Designing a minibinder for a DUF2087 domain protein

An arginine on one of the target's strands offers hydrogen bonds to the backbone of a loop in a 70-residue minibinder. The target is a DUF2087 domain-containing protein from Pseudomonadota. All structures and outcomes here are predictions from a model, untested by experiment.

Target sequence: MSRTTHAFAAPDLSALAKNLKRELEARVDLPGHVELLNMLTRAVGYRNYQHFKASRAAEDRLANPPVVEAEPAVDFRRVELTARCFAGTDSLVRWPGKLNQQQLALWVLWSFLPAGQEMPEKAVNEVLMRHNGFGDHVLIRRELVNMGLLSRTRDCRLYRRVEKRPPPEARELIRWVGNRQSSRN

Starting binder: SAEEQYEKYFAKQFKKFFEELKEWYEEFGKEVFEVEDEIIDEYRWMFSIIQFEEFKELIKERFEEYVKSQ

Structure prediction before any mutation:
Amino acid sequence: MSRTTHAFAAPDLSALAKNLKRELEARVDLPGHVELLNMLTRAVGYRNYQHFKASRAAEDRLANPPVVEAEPAVDFRRVELTARCFAGTDSLVRWPGKLNQQQLALWVLWSFLPAGQEMPEKAVNEVLMRHNGFGDHVLIRRELVNMGLLSRTRDCRLYRRVEKRPPPEARELIRWVGNRQSSRN
Amino acid sequence: SAEEQYEKYFAKQFKKFFEELKEWYEEFGKEVFEVEDEIIDEYRWMFSIIQFEEFKELIKERFEEYVKSQ
Repeated sequence: MSRTTHAFAAPDLSALAKNLKRELEARVDLPGHVELLNMLTRAVGYRNYQHFKASRAAEDRLANPPVVEAEPAVDFRRVELTARCFAGTDSLVRWPGKLNQQQLALWVLWSFLPAGQEMPEKAVNEVLMRHNGFGDHVLIRRELVNMGLLSRTRDCRLYRRVEKRPPPEARELIRWVGNRQSSRN
Repeated sequence: SAEEQYEKYFAKQFKKFFEELKEWYEEFGKEVFEVEDEIIDEYRWMFSIIQFEEFKELIKERFEEYVKSQ
């Protein structure tokens, strides 16, 4: 039986101690082992120990970002403003005016493309037309290629979704769209 | 074919994640472990939104079977 070790680090030890002390003071008894693991991981910003473990496993699967390096904080205002460009559950109805919002919207459209397979241009167009309410799937396809999220053969007959990890803001927006799809169905 | 390409891709991602779930289960056991949506959600980006629902359902089903066999 192998035992997995997971590196744990705090960017600010004083903040960790303050947060842990606060949780301990809220209790009347000593926490058990699992409760203590949850308290430690919450003290550095994870939801609980399972969230910490999942974050470590996911990062290991994605080849080596250090777990201890914090990703930039998500700018939820930018995510919210970009989400307003989508109508219903899943259709981009307005091309955002700001580049960083355009990039987030393109990541959402990327998330609707089938992964792990080649597609003729017609299949790509059908997906982009389904999720594009302002009527310019050619713009979106071009921008996905320019952004490196969609690759194509030189004759433009075959496309493939480029599989790469979205930045944190894009992951938040994709999760928001995906959750709306599940709950509405 | 595109279908064969996807089946190979899906099997690769499924196997990799499922092995990690088994390791996690062995480490923390029945006492505290369950497969939470947040854990599976770290894989969301590897699939389209539609493909991800299939992946999520299969992971949960097969992990329940694995736990029962232990």

Each trial makes substitutions in the reference, the best binder so far.

1. Q: How would Q5Y+E36Y+Q51I change the binder's engagement with the target? A: Predicted engagement weakens greatly, with no reliable pose. In the reference, Q5 (helix 1) hydrogen-bonds to target E118 and R160, and Q51 (helix 3) to the backbone of target A115. Loop residue E36 has no steady contact. Losing both glutamine amides plausibly hurts, though neither is tested alone here.

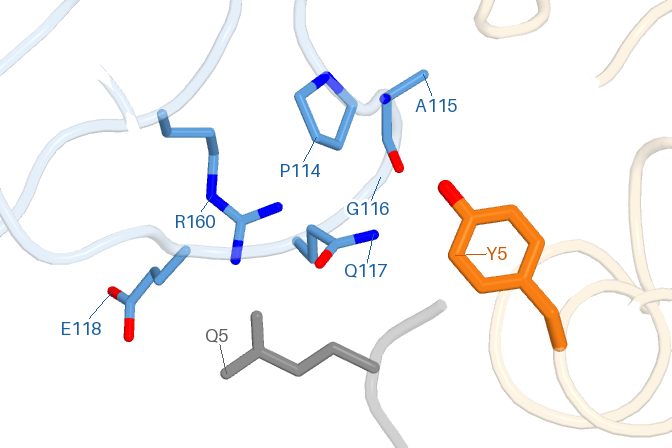
Q5Y overlaid on the earlier pose near target E118 and R160, with the old side chain gray, the new one orange and target residues blue. Dashes in these pictures mark polar contacts in a single prediction; the discussion ignores those that don't recur across predictions.

2. Q: Is W45Y an upgrade over the reference for binding? A: Yes, it is a predicted upgrade and becomes the reference. The binder's loop tryptophan lies against target W110, K164, R165 and P166. Tyrosine keeps the backbone hydrogen bond to R161, rests on P166, R171 and I174, and hydrogen-bonds to R175. A smaller ring with a hydroxyl seems to suit this arginine-lined patch.

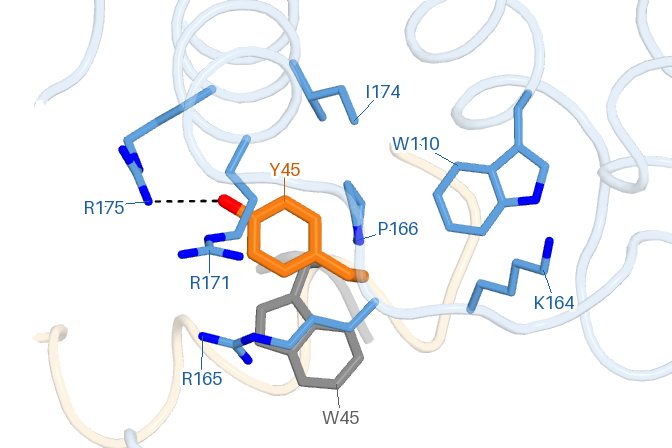
W45Y with target W110, P166, R171, I174 and R175.

3. Q: Does K16E+D41E+M46P bind more poorly, as my colleague thinks? A: Yes, the prediction is far poorer, with no dependable placement. Binder D41 (helix 2) forms a salt bridge with target R175, which a longer acid might misalign. K16 (helix 1) has no steady contact, and loop residue M46 only grazes the target. The three effects cannot be separated.

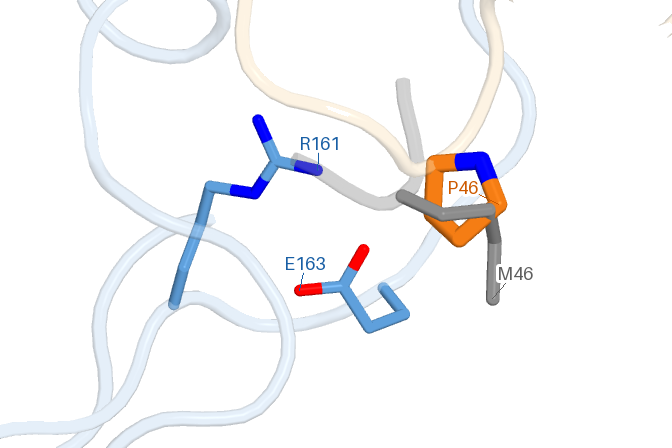
M46P with target R161 and E163.

4. Q: If we introduce Y9L+E34D+S48Y, should we expect improvement? A: No, expect a steep decline and an uncertain pose. Binder Y9 (helix 1) covers target A115 and G116, loop residue S48 sits against target F112, and loop residue E34 has no stable partner. Leucine may cover less of the target loop, while tyrosine may crowd the space serine occupies.

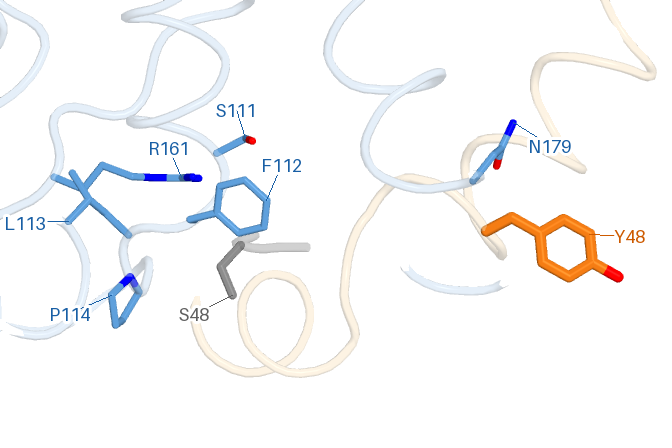
S48Y overlaid on the earlier pose near target S111, F112 and P114.

5. Q: What would V35I+F47H+I49M do to engagement? A: Modelled engagement falls sharply, leaving no credible pose. Binder I49 (helix 3) pairs its backbone with target S111 and nestles against F112 and G178. In the binder's loops, F47 bonds through its backbone to target R161, while V35 lacks steady contact. Both bonds could survive new side chains in principle, so altered packing may be responsible.

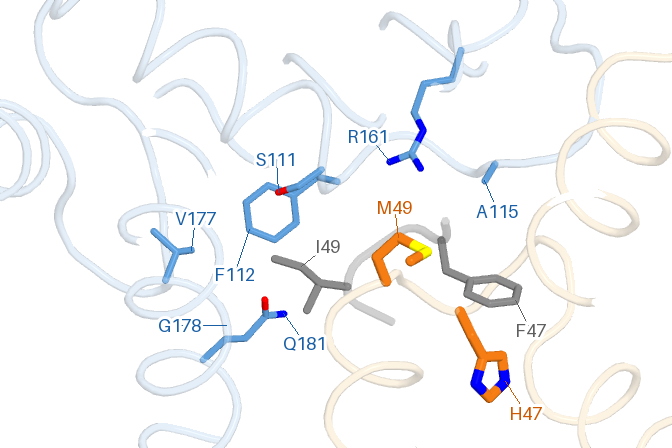
I49M and F47H overlaid on the earlier pose near target S111, F112 and R161.

6. Q: Is E38N+I39W+F47Y an upgrade? A: No, it is a large predicted downgrade with no trustworthy pose. Binder E38 and I39 (helix 2) make no steady target contact, and tyrosine could keep the backbone bond from F47 to target R161. The contacts do not explain this result.

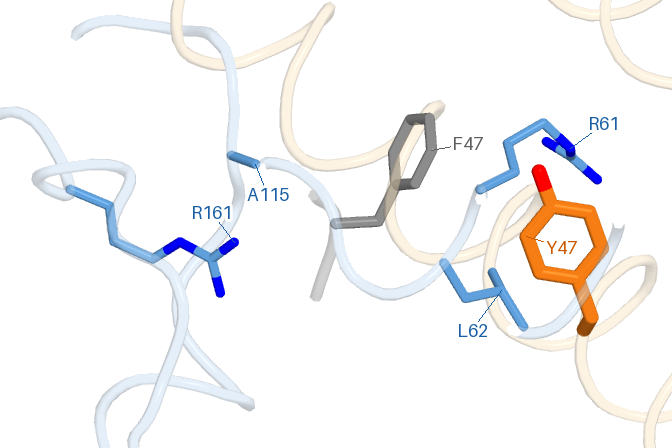
F47Y overlaid on the earlier pose near target R61, L62 and R161.

7. Q: My colleague expects W24M+E34K+D41E to bind more poorly; do you agree? A: Yes, computed binding is much worse, and the pose is unresolved. Binder W24 (helix 1) and E34 have no steady partner in this reference. D41E recurs from trial 3, casting suspicion on lengthening the acid that meets target R175, without proving it.

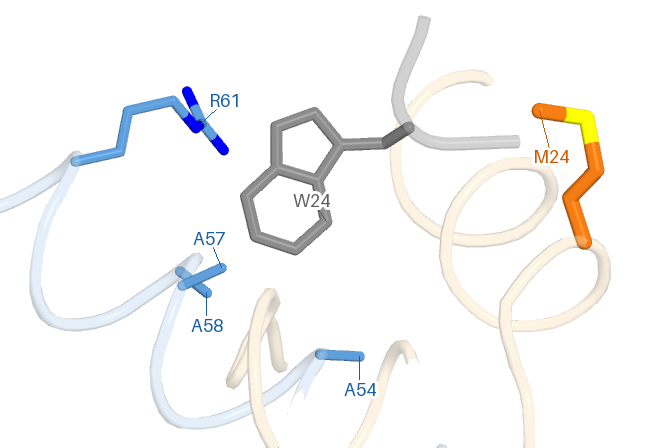
W24M overlaid on the earlier pose near target A54, A57, A58 and R61.

8. Q: Should we expect A2E+Y6F+D41K to improve the binder? A: No, expect a large decline, with no reliable pose. In helix 1, A2 brushes target Q117 and E118, while Y6 touches Q117 and bonds backbone to backbone with G116. Charge repulsion is a plausible cause: lysine replaces the acid facing target R175, and glutamate arrives near target E118.

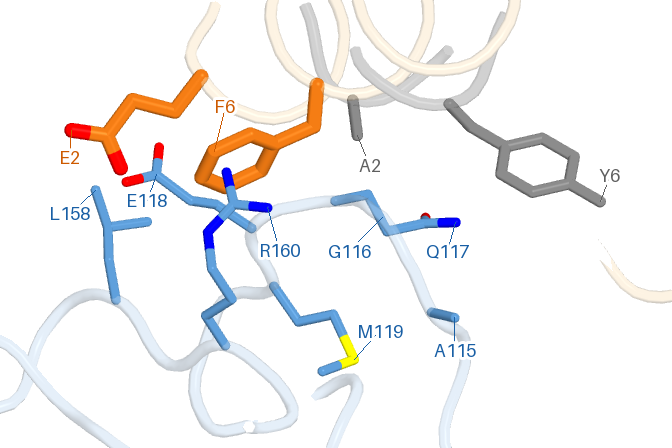
Y6F and A2E overlaid on the earlier pose near target G116, Q117 and E118.

9. Q: How would Q5E change engagement? A: Predicted engagement stays about the same, so the reference stands. Glutamate keeps the hydrogen bond to the backbone of target E118 and turns the one to R160 into a salt bridge. The bond to E118's side chain disappears, as does binder Y6's backbone bond to target G116. Gains and losses appear to cancel.

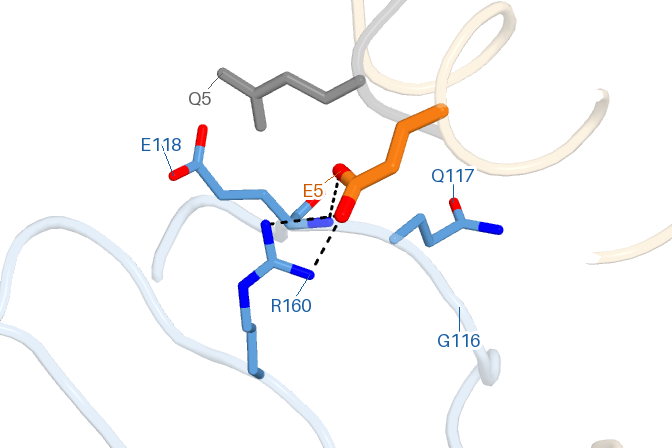
Q5E with target G116, Q117, E118 and R160.

10. Q: Is Q5E+Q13H+E26K an upgrade? A: Yes, a predicted upgrade, and all three are carried forward. Binder E5 again forms a salt bridge with target R160. Positions 13 and 26 (helix 1) have no steady target contact before or after. Since Q5E alone is neutral, they apparently contribute indirectly, in a way the contacts do not reveal.

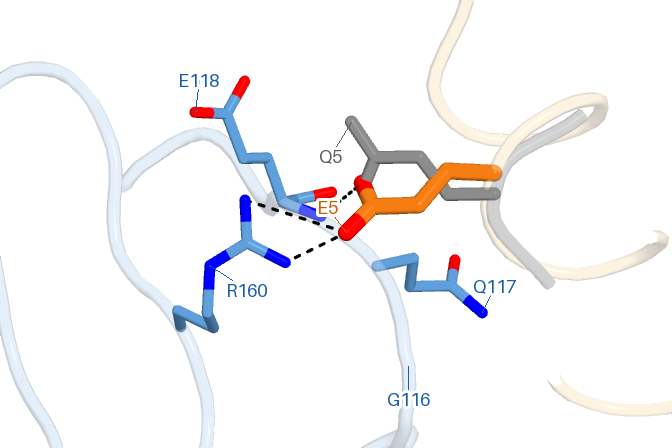
Q5E beside target E118 and R160.

11. Q: Is my colleague right that E5M+E20M+V35T binds more poorly? A: Yes, far more poorly in the model. Binder M5 still touches target Q117 and E118 but loses the R160 salt bridge and the bond to E118's backbone. M20 (helix 1) gives up the salt bridge with target R61, and T35 loses valine's packing on target A54, S55 and A58. New contacts between binder Y45 and target R165 evidently cannot compensate.

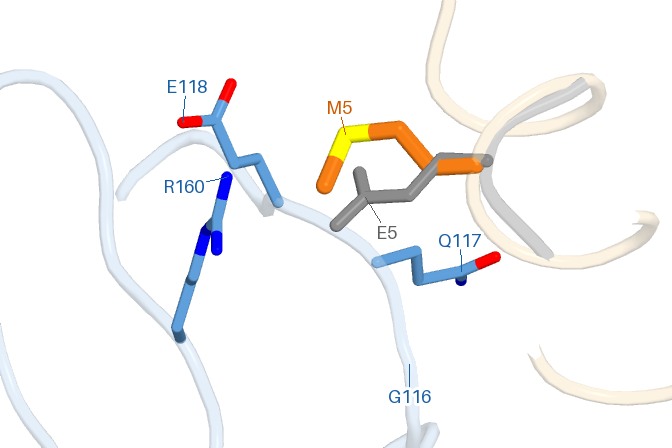
E5M near target E118 and R160, with the old binder overlaid on the new pose.

12. Q: If we introduce A2E+F47I+I49E, should the binder improve? A: No, expect a severe decline and no settled pose. Binder I49 lies against target S111, F112, V177, G178 and Q181, where partly burying a charge is probably costly. A2E again puts an acid near target E118, and F47I removes the ring from the residue whose backbone bonds to target R161.

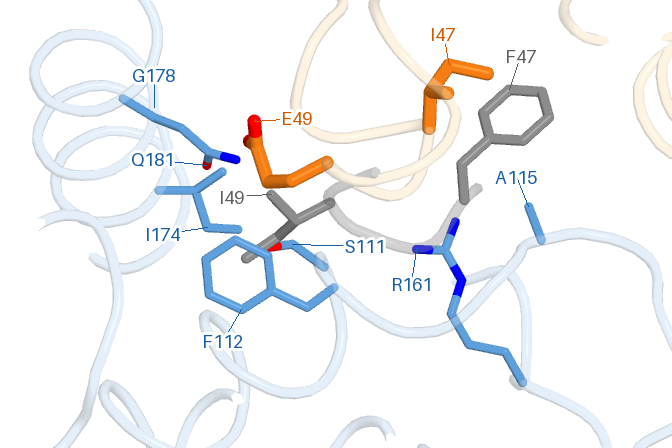
I49E and F47I with target S111, F112, R161 and G178.

13. Q: How would M46V+F47L+Q51R affect engagement? A: It is predicted to weaken greatly, with no convincing pose. Binder Q51 rests on target P114 and A115 and hydrogen-bonds to the latter's backbone, a fit that a longer, charged arginine may spoil. M46 has only glancing contacts, but changing it and F47 could reshape the loop beside target R161.

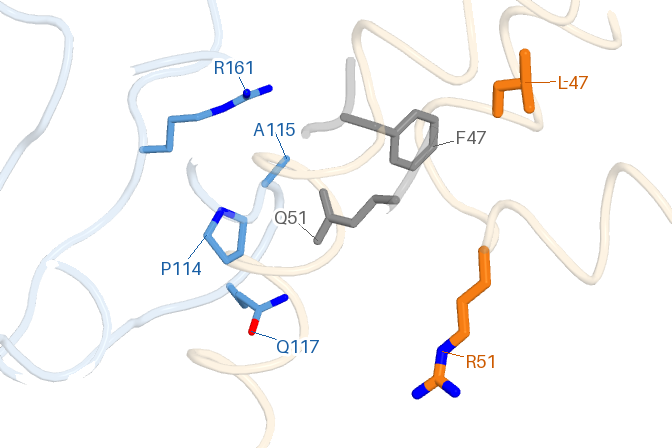
Q51R and F47L overlaid on the earlier pose near target P114, A115 and R161.

14. Q: Is K15E+W24M+M46P an upgrade? A: Yes, it is a computed upgrade and becomes the reference. Binder W24 by now touches target A57 and A58, and flexible methionine reaches R61 as well. P46 meets target N64, while position 15 (helix 1) stays without steady contact. Binder F17 and E20 gain packing on target L62, and E27 a salt bridge with R61, although binder R44 and I49 lose contact with target R175 and Q181, respectively. No single substitution earns the credit, but W24M and M46P are tolerated here, which deepens suspicion of D41E in trials 3 and 7.

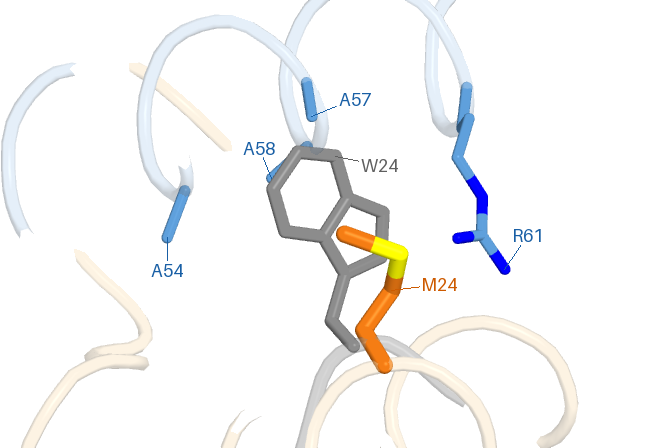
W24M with target A54, A57, A58 and R61.

15. Q: Does E42D bind more poorly, as my colleague believes? A: Yes, predicted binding is far poorer. Binder E42 (helix 2) lies against target A63 and E59, despite the like charge, and bonds backbone to backbone with N64. Aspartate keeps no steady contact and the pose shifts, separating binder E20, M24 and F28 from target R61, A57 and A54, respectively. Since the charge is unchanged, glutamate's extra length seems to matter.

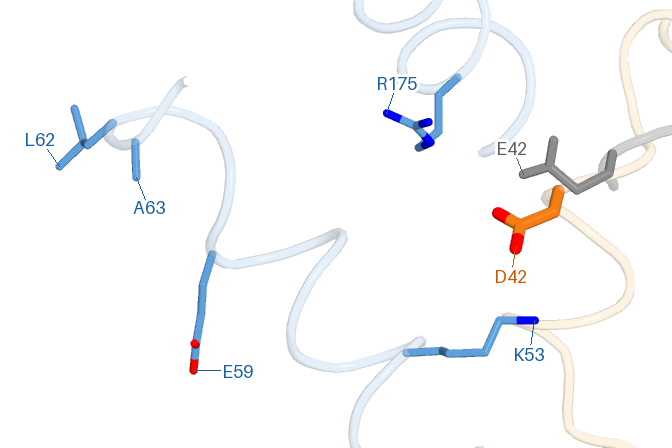
E42D with target E59, L62 and A63.

The best design comes from trial 14. It carries Q5E+Q13H+K15E+W24M+E26K+W45Y+M46P and is predicted to bind far better than the start, with a confidently modelled interface.

Final binder: SAEEEYEKYFAKHFEKFFEELKEMYKEFGKEVFEVEDEIIDEYRYPFSIIQFEEFKELIKERFEEYVKSQ

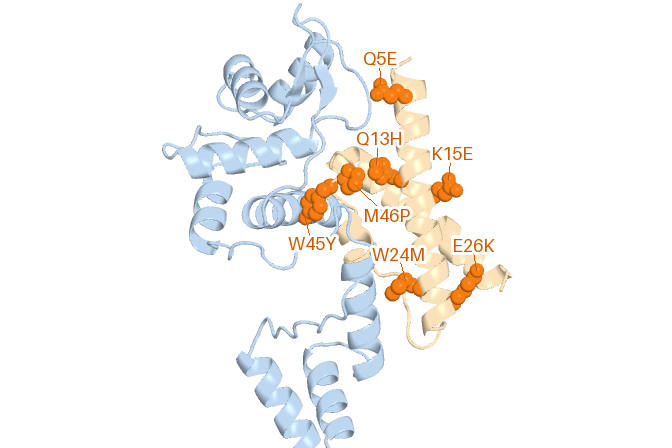
The final complex, with the target pale blue, the binder pale orange and side chains that differ from the start as orange spheres.

The predictions favor a binder that meets this target's arginines with acids: E20 and E27 for R61, D41 for R175, E34 for R47, and E5 for R160, though glutamine at 5 does about as well. Single substitutions give the clearest preferences, tyrosine over tryptophan at 45 and glutamate over aspartate at 42. Nonpolar binder residues F17, L21, M24, F28 and I39 cover the target helix from A54 to L62. Binder Y45 and F47 offer their backbones to target R161, I49 and a small S48 fit against F112, and Y9 and Q51 hold the loop around A115.

On the less certain evidence of combined substitutions, the predictions discourage replacing F47, I49 or Q51, lengthening D41 or reversing its charge, adding bulk at 48, and trading the polar groups at 5 and 20 for nonpolar ones.